Target, a head-tail adaptor protein from Pseudomonadota: MSYTAQELNTKITLSRYTYEVDEIGQPIVTYVPYAEAFAKFEPLIGREFFASAQTTSEAQAKVTMRWRRDLDATDRLTARGQHWDIVSIQNIKNRNRELLIYVKRNPIADG

Starting antibody Fv: VH: QVQLVQSGAEVKKPGASVKVSCKAFGYIFTYFIIHWVRQAPGQGLEWVGWIKPNNGIANYAQKFQGRVTMTRDTSISTAYMELSRLRSDDTAVYYCARENPNTRALDIWGQGTMVTVSS VL: DIQMTQSPSSVSASVGDRVTIACRASESSGTLLNWYQQRPGKAPQLLIYAASNLQSGVPSRFSGSGSGTDFTLTINSLQPEDFATYYCQQNVFSIFTFGGGTKLEIK

The predicted pose of the binder on its target:
């Protein structure tokens, strides 16, 4: 375990986007909450993740939580009053016990 | 008429790079993940990676890490895949495809771009 | 990494036959398994998403079933236009893996 129960002190909301058409035929994207969880939320200082070979995107925080299989890299994470885009999801030591999620703040206000 | 239209066929020499474009029509480009999938002649489908057009975050299959770059230009609703240090076994048709957020499947595919790598 | 095994790799059948194609994953994906049809010379097209849901516009003779690691695609009453290659595809954390394909040949 990379955390203790007391370290899971940040409430997060996981939301999944859907594509719908409004009353006049215009497309809209809606984020629908599907889960809440407690997680360890650690802002990243410096260039800690540049050694990763999986993505070129800079992460601004890492989120550690209990394993779940329904998470998707396209989901939106809401924590600390802000919306976060998922950069990567890692199954810590491939044990299906913990997820490590690297996130970056949405650079543009959501529509 | 939701569609993805790809750039034309390319012939390249080993060691060169190729950049394939994929232009979206009839939907809001930034709302849907774009995947790239290739198919060598007579072979099956092979996933290359995806890009989120709204923020440019990309994820690549491990086989292509270090050689592939996916980008987009939201002002013209176009995604790009660039593959470098080409070798003869990169000869394939390269498809772009849209992931539907409701189904989590590739519901719209481009027509494909043949890339031939030969000396 | 998840490995996807399709069987058979090819099958010959007649118009009107019932054909079943299997897809097996090395690890469970739940129901995030999709099926695509690729006609010769064409791009693939989505047939079935999330194991059993028919994509809009796909004929009802196509059906999918399964969960976990074992999935099937069934074509009831094969038609001449069903001559194609069929691919399963699994989605785990937005990492896509395709099966090797099943080529359906019309006798």
């Amino acid at each position: 375990m990379s955390y203790t129960a007391q370290e899971l002190n940040t409430k997060i909301t996981l939301s999944r986007y859907t594509y719908e058409v409004d009353e006049i035929g215009q497309p809209i994207v809606t984020y629908v909450p599907y889960a809440e969880a407690f997680a360890k939320f650690e802002p990243l200082i410096g260039r800690e993740f540049f050694a990763s070979a999986q993505t070129t995107s800079e992460a601004q925080a890492k989120v550690t939580m209990r394993w779940r299989r329904d998470l998707d890299a396209t989901d939106r994470l809401t924590a600390r009053g802000q919306h976060w885009d998922i950069v990567s999801i890692q199954n810590i030591k491939n044990r299906n016990r913990e997820l490590l999620i690297y996130v970056k703040r949405n650079p543009i206000a959501d529509g | 008429q939701v569609q993805l239209v790809q750039s034309g066929a390319e012939v390249k020499k080993p060691g060169a790079s190729v950049k394939v474009s994929c232009k979206a029509f009839g939907y809001i480009f930034t709302y849907f993940i774009i995947h790239w999938v290739r198919q060598a002649p007579g072979q099956g489908l092979e996933w290359v990676g995806w890009i989120k057009p709204n923020n440019g975050i990309a994820n690549y299959a491990q086989k292509f890490q270090g050689r592939v770059t996916m980008t987009r230009d939201t002002s013209i609703s176009t995604a790009y895949m660039e593959l470098s240090r080409l070798r003869s076994d990169d000869t394939a048709v390269y498809y772009c495809a849209r992931e539907n957020p409701n189904t989590r499947a590739l519901d719209i595919w481009g027509q494909g771009t043949m890339v031939t790598v030969s000396s | 990494d998840i490995q996807m095994t399709q069987s058979p790799s090819s099958v010959s059948a007649s118009v009107g036959d019932r054909v079943t194609i299997a897809c097996r994953a090395s690890e469970s994906s739940g129901t995030l398994l999709n099926w695509y049809q690729q006609r010769p010379g064409k791009a693939p097209q989505l047939l079935i998403y999330a194991a059993s849901n028919l994509q809009s516009g796909v004929p009802s003779r196509f059906s999918g079933s399964g969960s976990g690691t074992d999935f099937t695609l069934t074509i009831n009453s094969l038609q001449p236009e069903d001559f194609a290659t069929y691919y399963c595809q699994q989605n785990v954390f937005s990492i896509f893996t395709f099966g090797g394909g099943t080529k359906l040949e019309i006798k």

The site spanned several strands and loops of the target. At its centre, target Asp72, Ala73 and Thr74 met both antibody chains. Heavy CDR-H1 and CDR-H3 covered target Tyr17 to Tyr19, Pro27 and Val29, heavy CDR-H2 lay along target Asp85 to Val87, and light CDR-L3 reached a patch around target Trp67, Leu71 and Ile89.

Residues marked heavy or light belong to the antibody, and numbering runs sequentially along each chain instead of following an antibody scheme. All structures and changes in binding were computed, not measured. Each mutant was built on and compared with the current lead, initially the starting Fv.

Predicted binding strength for heavy Arg104Gln seemed about level with the current lead. This CDR-H3 arginine had rested against target Asp72, close to the like charge of target Arg16. Glutamine removed that charge and hydrogen-bonded to both residues, so it may have traded attraction to the aspartate for relief from repulsion. The substitution was not kept.

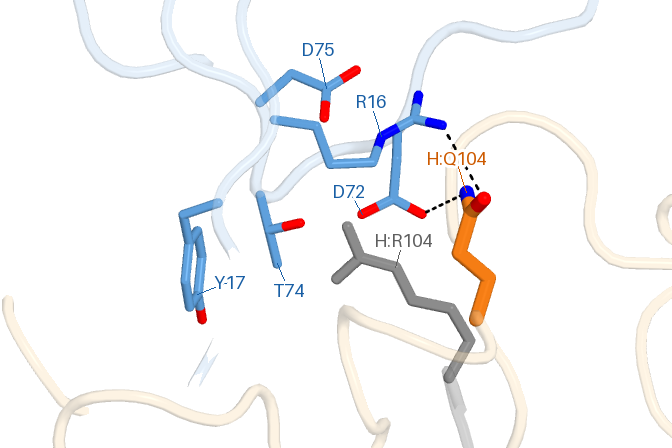
Heavy Arg104Gln beside target Arg16 and Asp72, with the old side chain gray, the new one orange and target residues blue. Dashes in these pictures mark polar contacts in a single prediction; the discussion ignores those that don't recur across predictions.

There was reason to expect that heavy Arg104Gly/light Phe93Val weakened binding. Light Phe93, in CDR-L3, had nestled against target Trp67, Leu71, Ile89 and Leu99. Valine has less reach, and glycine leaves no side chain to meet target Asp72. The mutant could not be placed reliably on the target, however, and either substitution could have been responsible.

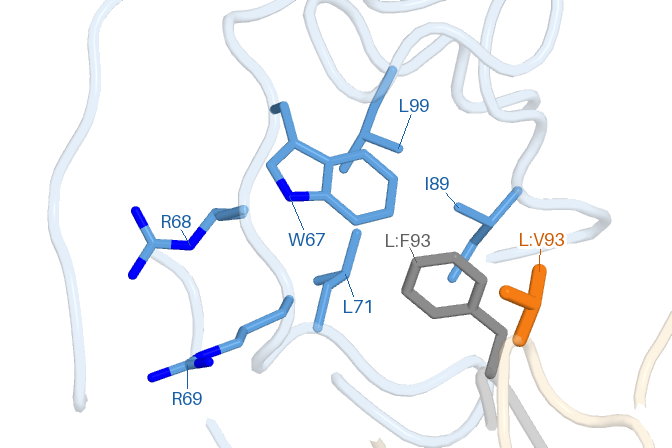
Light Phe93Val, laid onto the earlier design's pose, with target Trp67, Leu71, Ile89 and Leu99.

Heavy Ala58Gln/Asn102Leu behaved in the modelling as a compromised binder. Heavy Ala58, in CDR-H2, had hydrogen-bonded through its backbone to target Thr55, while heavy Asn102, in CDR-H3, had touched target Thr18 and bonded to the backbone of target Tyr19. A leucine side chain cannot make that bond, but with paired substitutions and no dependable structure, the cause stayed open.

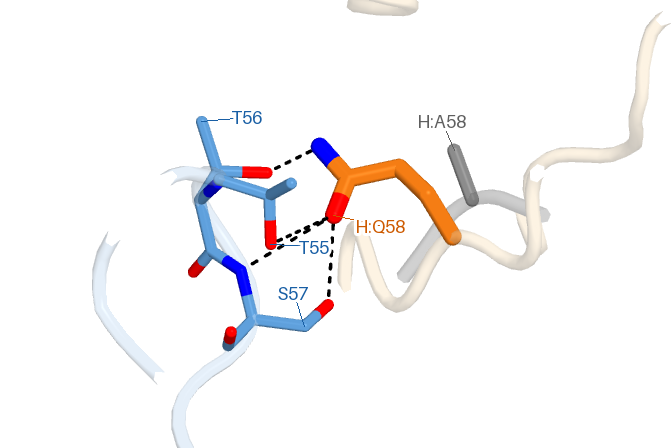
Heavy Ala58Gln near target Thr55, Thr56 and Ser57.

The predicted effect of light Ser29Val on affinity was beneficial. The CDR-L1 serine had made no consistent contact, and valine only grazed target Arg69. Its neighbours did more: light Ser28 gained a hydrogen bond to that arginine, and light Leu32 and Val92 settled against it. A hydrophobic side chain here probably helped indirectly, by positioning the loop. This mutant became the current lead.

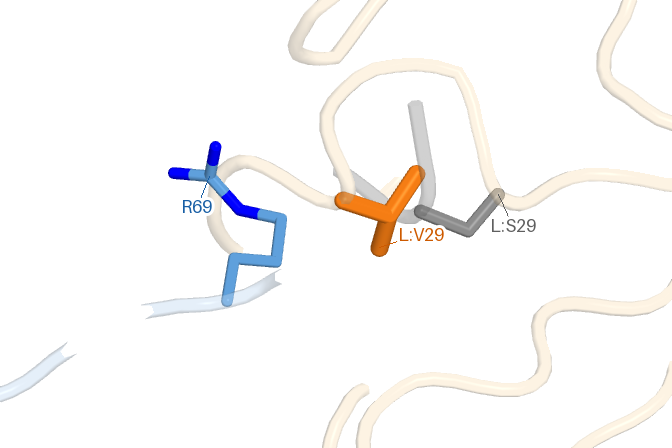
Light Ser29Val and target Arg69.

Computed binding for heavy Arg104Leu/light Phe93Ala fell far below that of the current lead. In the lead, heavy Arg104 had formed salt bridges with target Asp72 and Asp75 and a hydrogen bond with target Thr74, none of which a leucine side chain can supply. Alanine removed a ring that had lain against target Trp67, Arg68, Arg69, Ile89 and Leu99. No trustworthy complex emerged, and the two effects could not be separated.

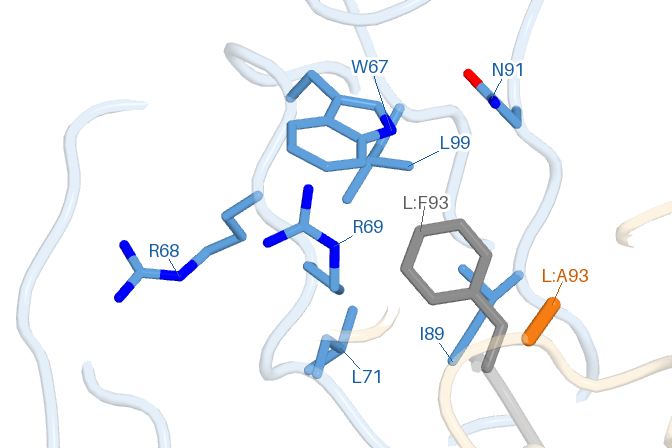
Light Phe93Ala, superimposed on the earlier design's pose, with target Trp67, Arg69, Ile89 and Leu99.

Light Gly30Arg was expected to make binding much weaker. The CDR-L1 glycine had just brushed target Arg69, and the mutant's placement was uncertain. A bulky positive side chain may have crowded and repelled that arginine, or the loop may have needed glycine's backbone freedom.

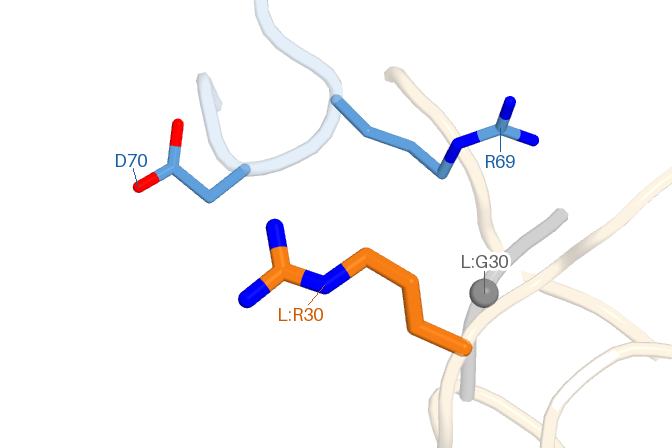
Light Gly30Arg near target Arg69 and Asp70.

Light Phe93Asn was modelled as an improved binder. Where the ring had offered only packing, asparagine hydrogen-bonded to target Trp67 and the backbone of target Arg68, Arg69 and Leu71, while still touching target Ile89. A patch that looked hydrophobic thus held polar groups that a small amide apparently suited. Elsewhere, light Glu27 gained salt bridges to target Lys93 and Arg97, and heavy Ile57 met target Ser57. The substitution joined light Val29 in the current lead.

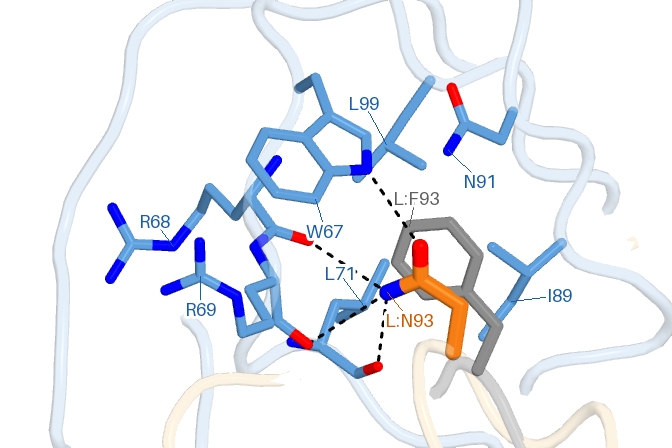
Light Phe93Asn among target Trp67, Arg68, Arg69, Leu71 and Ile89.

The computed effect of heavy Lys52Leu on affinity was severely detrimental. This CDR-H2 lysine had hydrogen-bonded to the backbone of target Ala73 and Ile86 and formed a salt bridge with target Asp85. The mutant gave no reliable structure, but losing the charged amino group that served these partners was the likely cost.

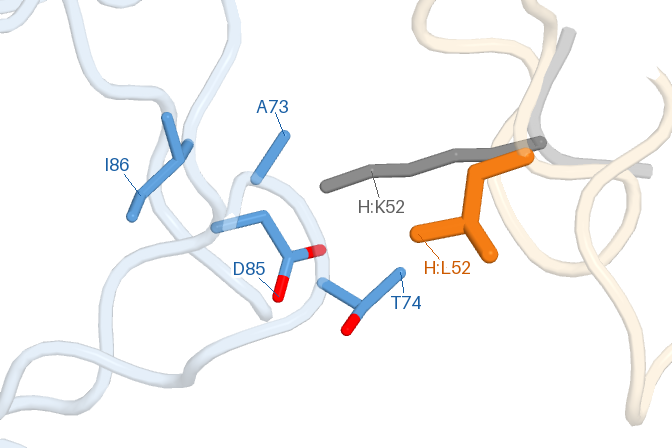
Heavy Lys52Leu with target Ala73, Asp85 and Ile86.

Predicted binding strength for light Ser94Asn seemed far lower than for the current lead. The CDR-L3 serine had hydrogen-bonded to target Asp72 and the backbone of target Ala73. Asparagine is also polar, but may have been too large for that geometry; its own contacts could not be established.

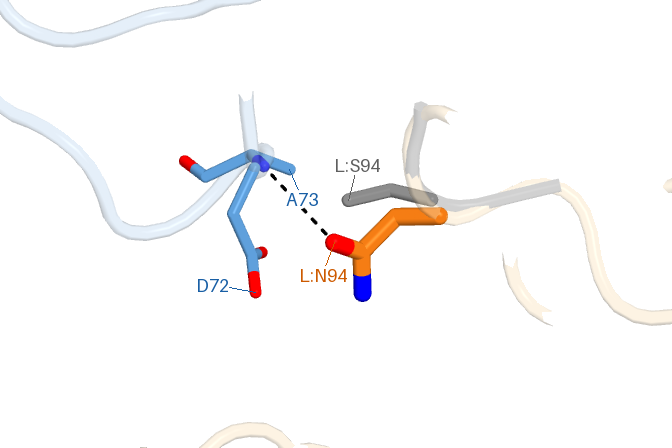
Light Ser94Asn beside target Asp72 and Ala73.

There was reason to expect that light Asn53Ser left binding about the same. Neither residue at this CDR-L2 position engaged the target consistently. A salt bridge between heavy Arg104 and target Asp75 reappeared without evident benefit, and the current lead stayed unchanged.

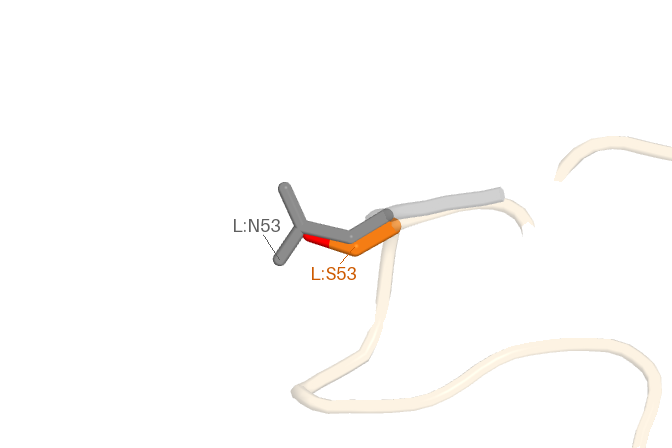
Light Asn53Ser, with no target residue near enough to be drawn.

Heavy Arg104His behaved in the prediction as a badly compromised binder. In the current lead, arginine had paired with target Asp72 and hydrogen-bonded to the backbone of target Asp70. The mutant had no convincing placement. Since neutral glutamine had been tolerated in the starting design, lost charge alone was an unlikely explanation; histidine's rigid ring may have fitted less readily than a flexible polar chain.

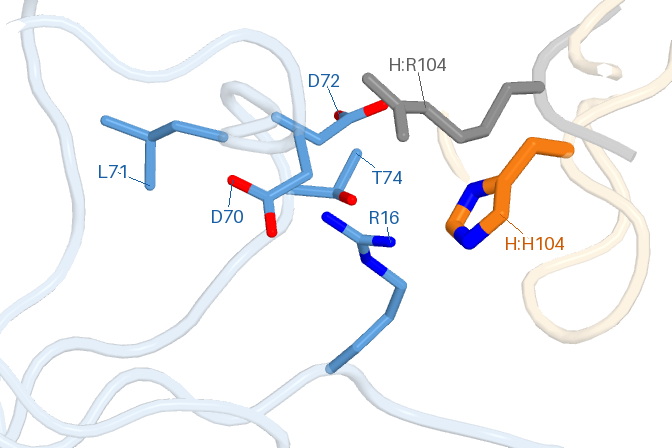
Heavy Arg104His with target Arg16, Asp70 and Asp72.

For heavy Glu99Tyr/light Val29Ile, the expected effect on affinity was favorable. Heavy Glu99, in CDR-H3, had held a negative charge near target Asp72. Tyrosine instead hydrogen-bonded to that aspartate and lay against both it and target Thr74. Heavy Pro101 also gained contact with target Thr74, while heavy Lys52 lost its packing against target Ala73. Light Ile29, like valine, only skimmed target Arg69. The contacts suggested relief of charge repulsion, but neither substitution was tested alone. Both were carried into the current lead.

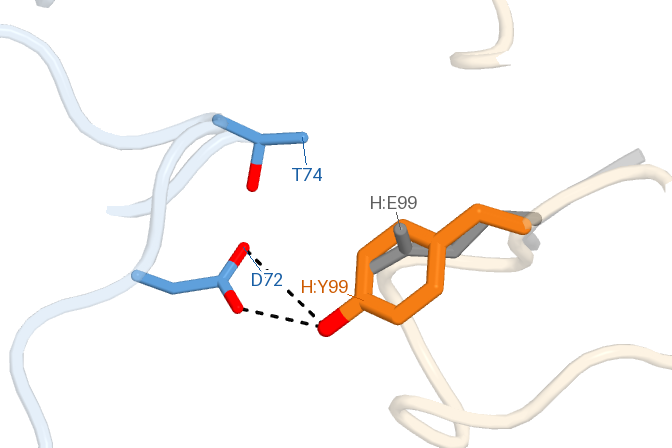
Heavy Glu99Tyr beside target Asp72 and Thr74.

Modelled binding for light Asn93Gly was weaker than for the current lead. The hydrogen bonds to target Trp67 and the nearby backbone disappeared, leaving faint contact with target Arg69, Leu71 and Ile89. This supported the idea that the amide itself mattered.

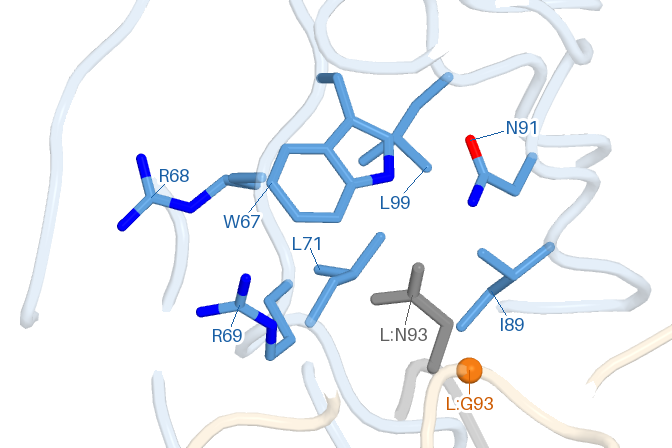
Light Asn93Gly among target Trp67, Arg69, Leu71 and Ile89.

Heavy Asn59Val was expected to weaken binding. The CDR-H2 asparagine had hydrogen-bonded to the backbone of target Val87 and rested on target Ser88, whereas valine scarcely reached the former. This strand seemed to call for a polar partner.

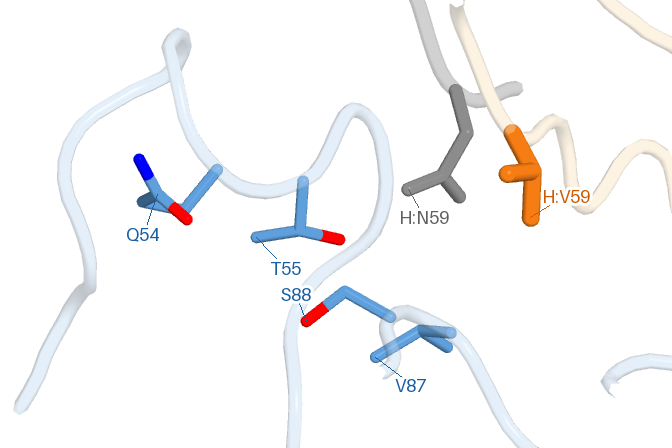
Heavy Asn59Val near target Val87 and Ser88.

Light Gln55His/Asn93Gly came out as a poorer predicted binder. Light position 55, in CDR-L2, had no lasting target contact with either side chain, while glycine again gave up the asparagine's hydrogen bonds. Because light Asn93Gly had been unfavorable alone, it was probably enough to explain the result.

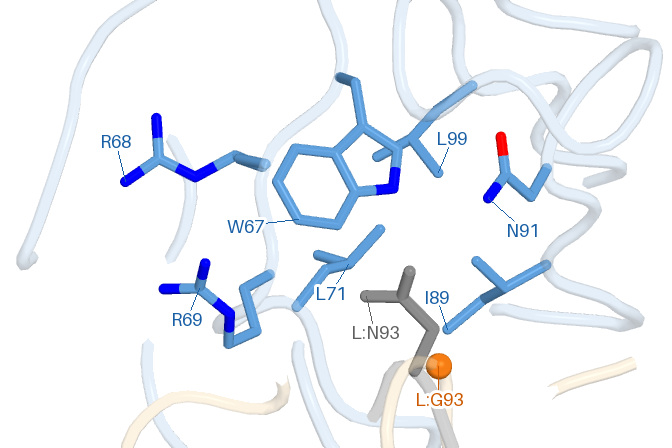
Light Asn93Gly in the double mutant, with target Trp67, Arg68, Arg69 and Leu71.

The best design overall carried heavy Glu99Tyr and light Ser29Ile/Phe93Asn relative to the start. It was predicted to bind far better than the starting Fv, with moderate confidence in the modelled interface.

Its sequence: VH: QVQLVQSGAEVKKPGASVKVSCKAFGYIFTYFIIHWVRQAPGQGLEWVGWIKPNNGIANYAQKFQGRVTMTRDTSISTAYMELSRLRSDDTAVYYCARYNPNTRALDIWGQGTMVTVSS VL: DIQMTQSPSSVSASVGDRVTIACRASESIGTLLNWYQQRPGKAPQLLIYAASNLQSGVPSRFSGSGSGTDFTLTINSLQPEDFATYYCQQNVNSIFTFGGGTKLEIK

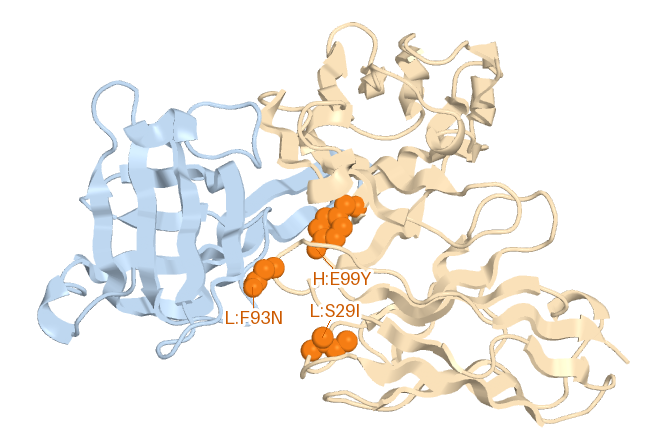
The whole final complex, with the target pale blue, the antibody pale orange and side chains that differ from the start as orange spheres.

Taken together, the predictions favored well-fitted polar side chains, many of them addressing the target's backbone: asparagine at light 93 for the loop from target Trp67 to Leu71, a small serine at light 94 for target Asp72 and Ala73, and lysine at heavy 52 with asparagine at heavy 59 for the strand from target Asp85 to Ser88. Near target Asp72, they favored a flexible polar residue, arginine or glutamine, at heavy 104, and tyrosine over glutamate at heavy 99, though that was seen only alongside light Ile29. Near target Arg69, they favored a branched hydrophobic residue at light 29 and glycine over arginine at light 30. They argued against replacing the hydrogen-bonding side chains with hydrophobic ones or glycine, enlarging light Ser94, and putting histidine at heavy 104.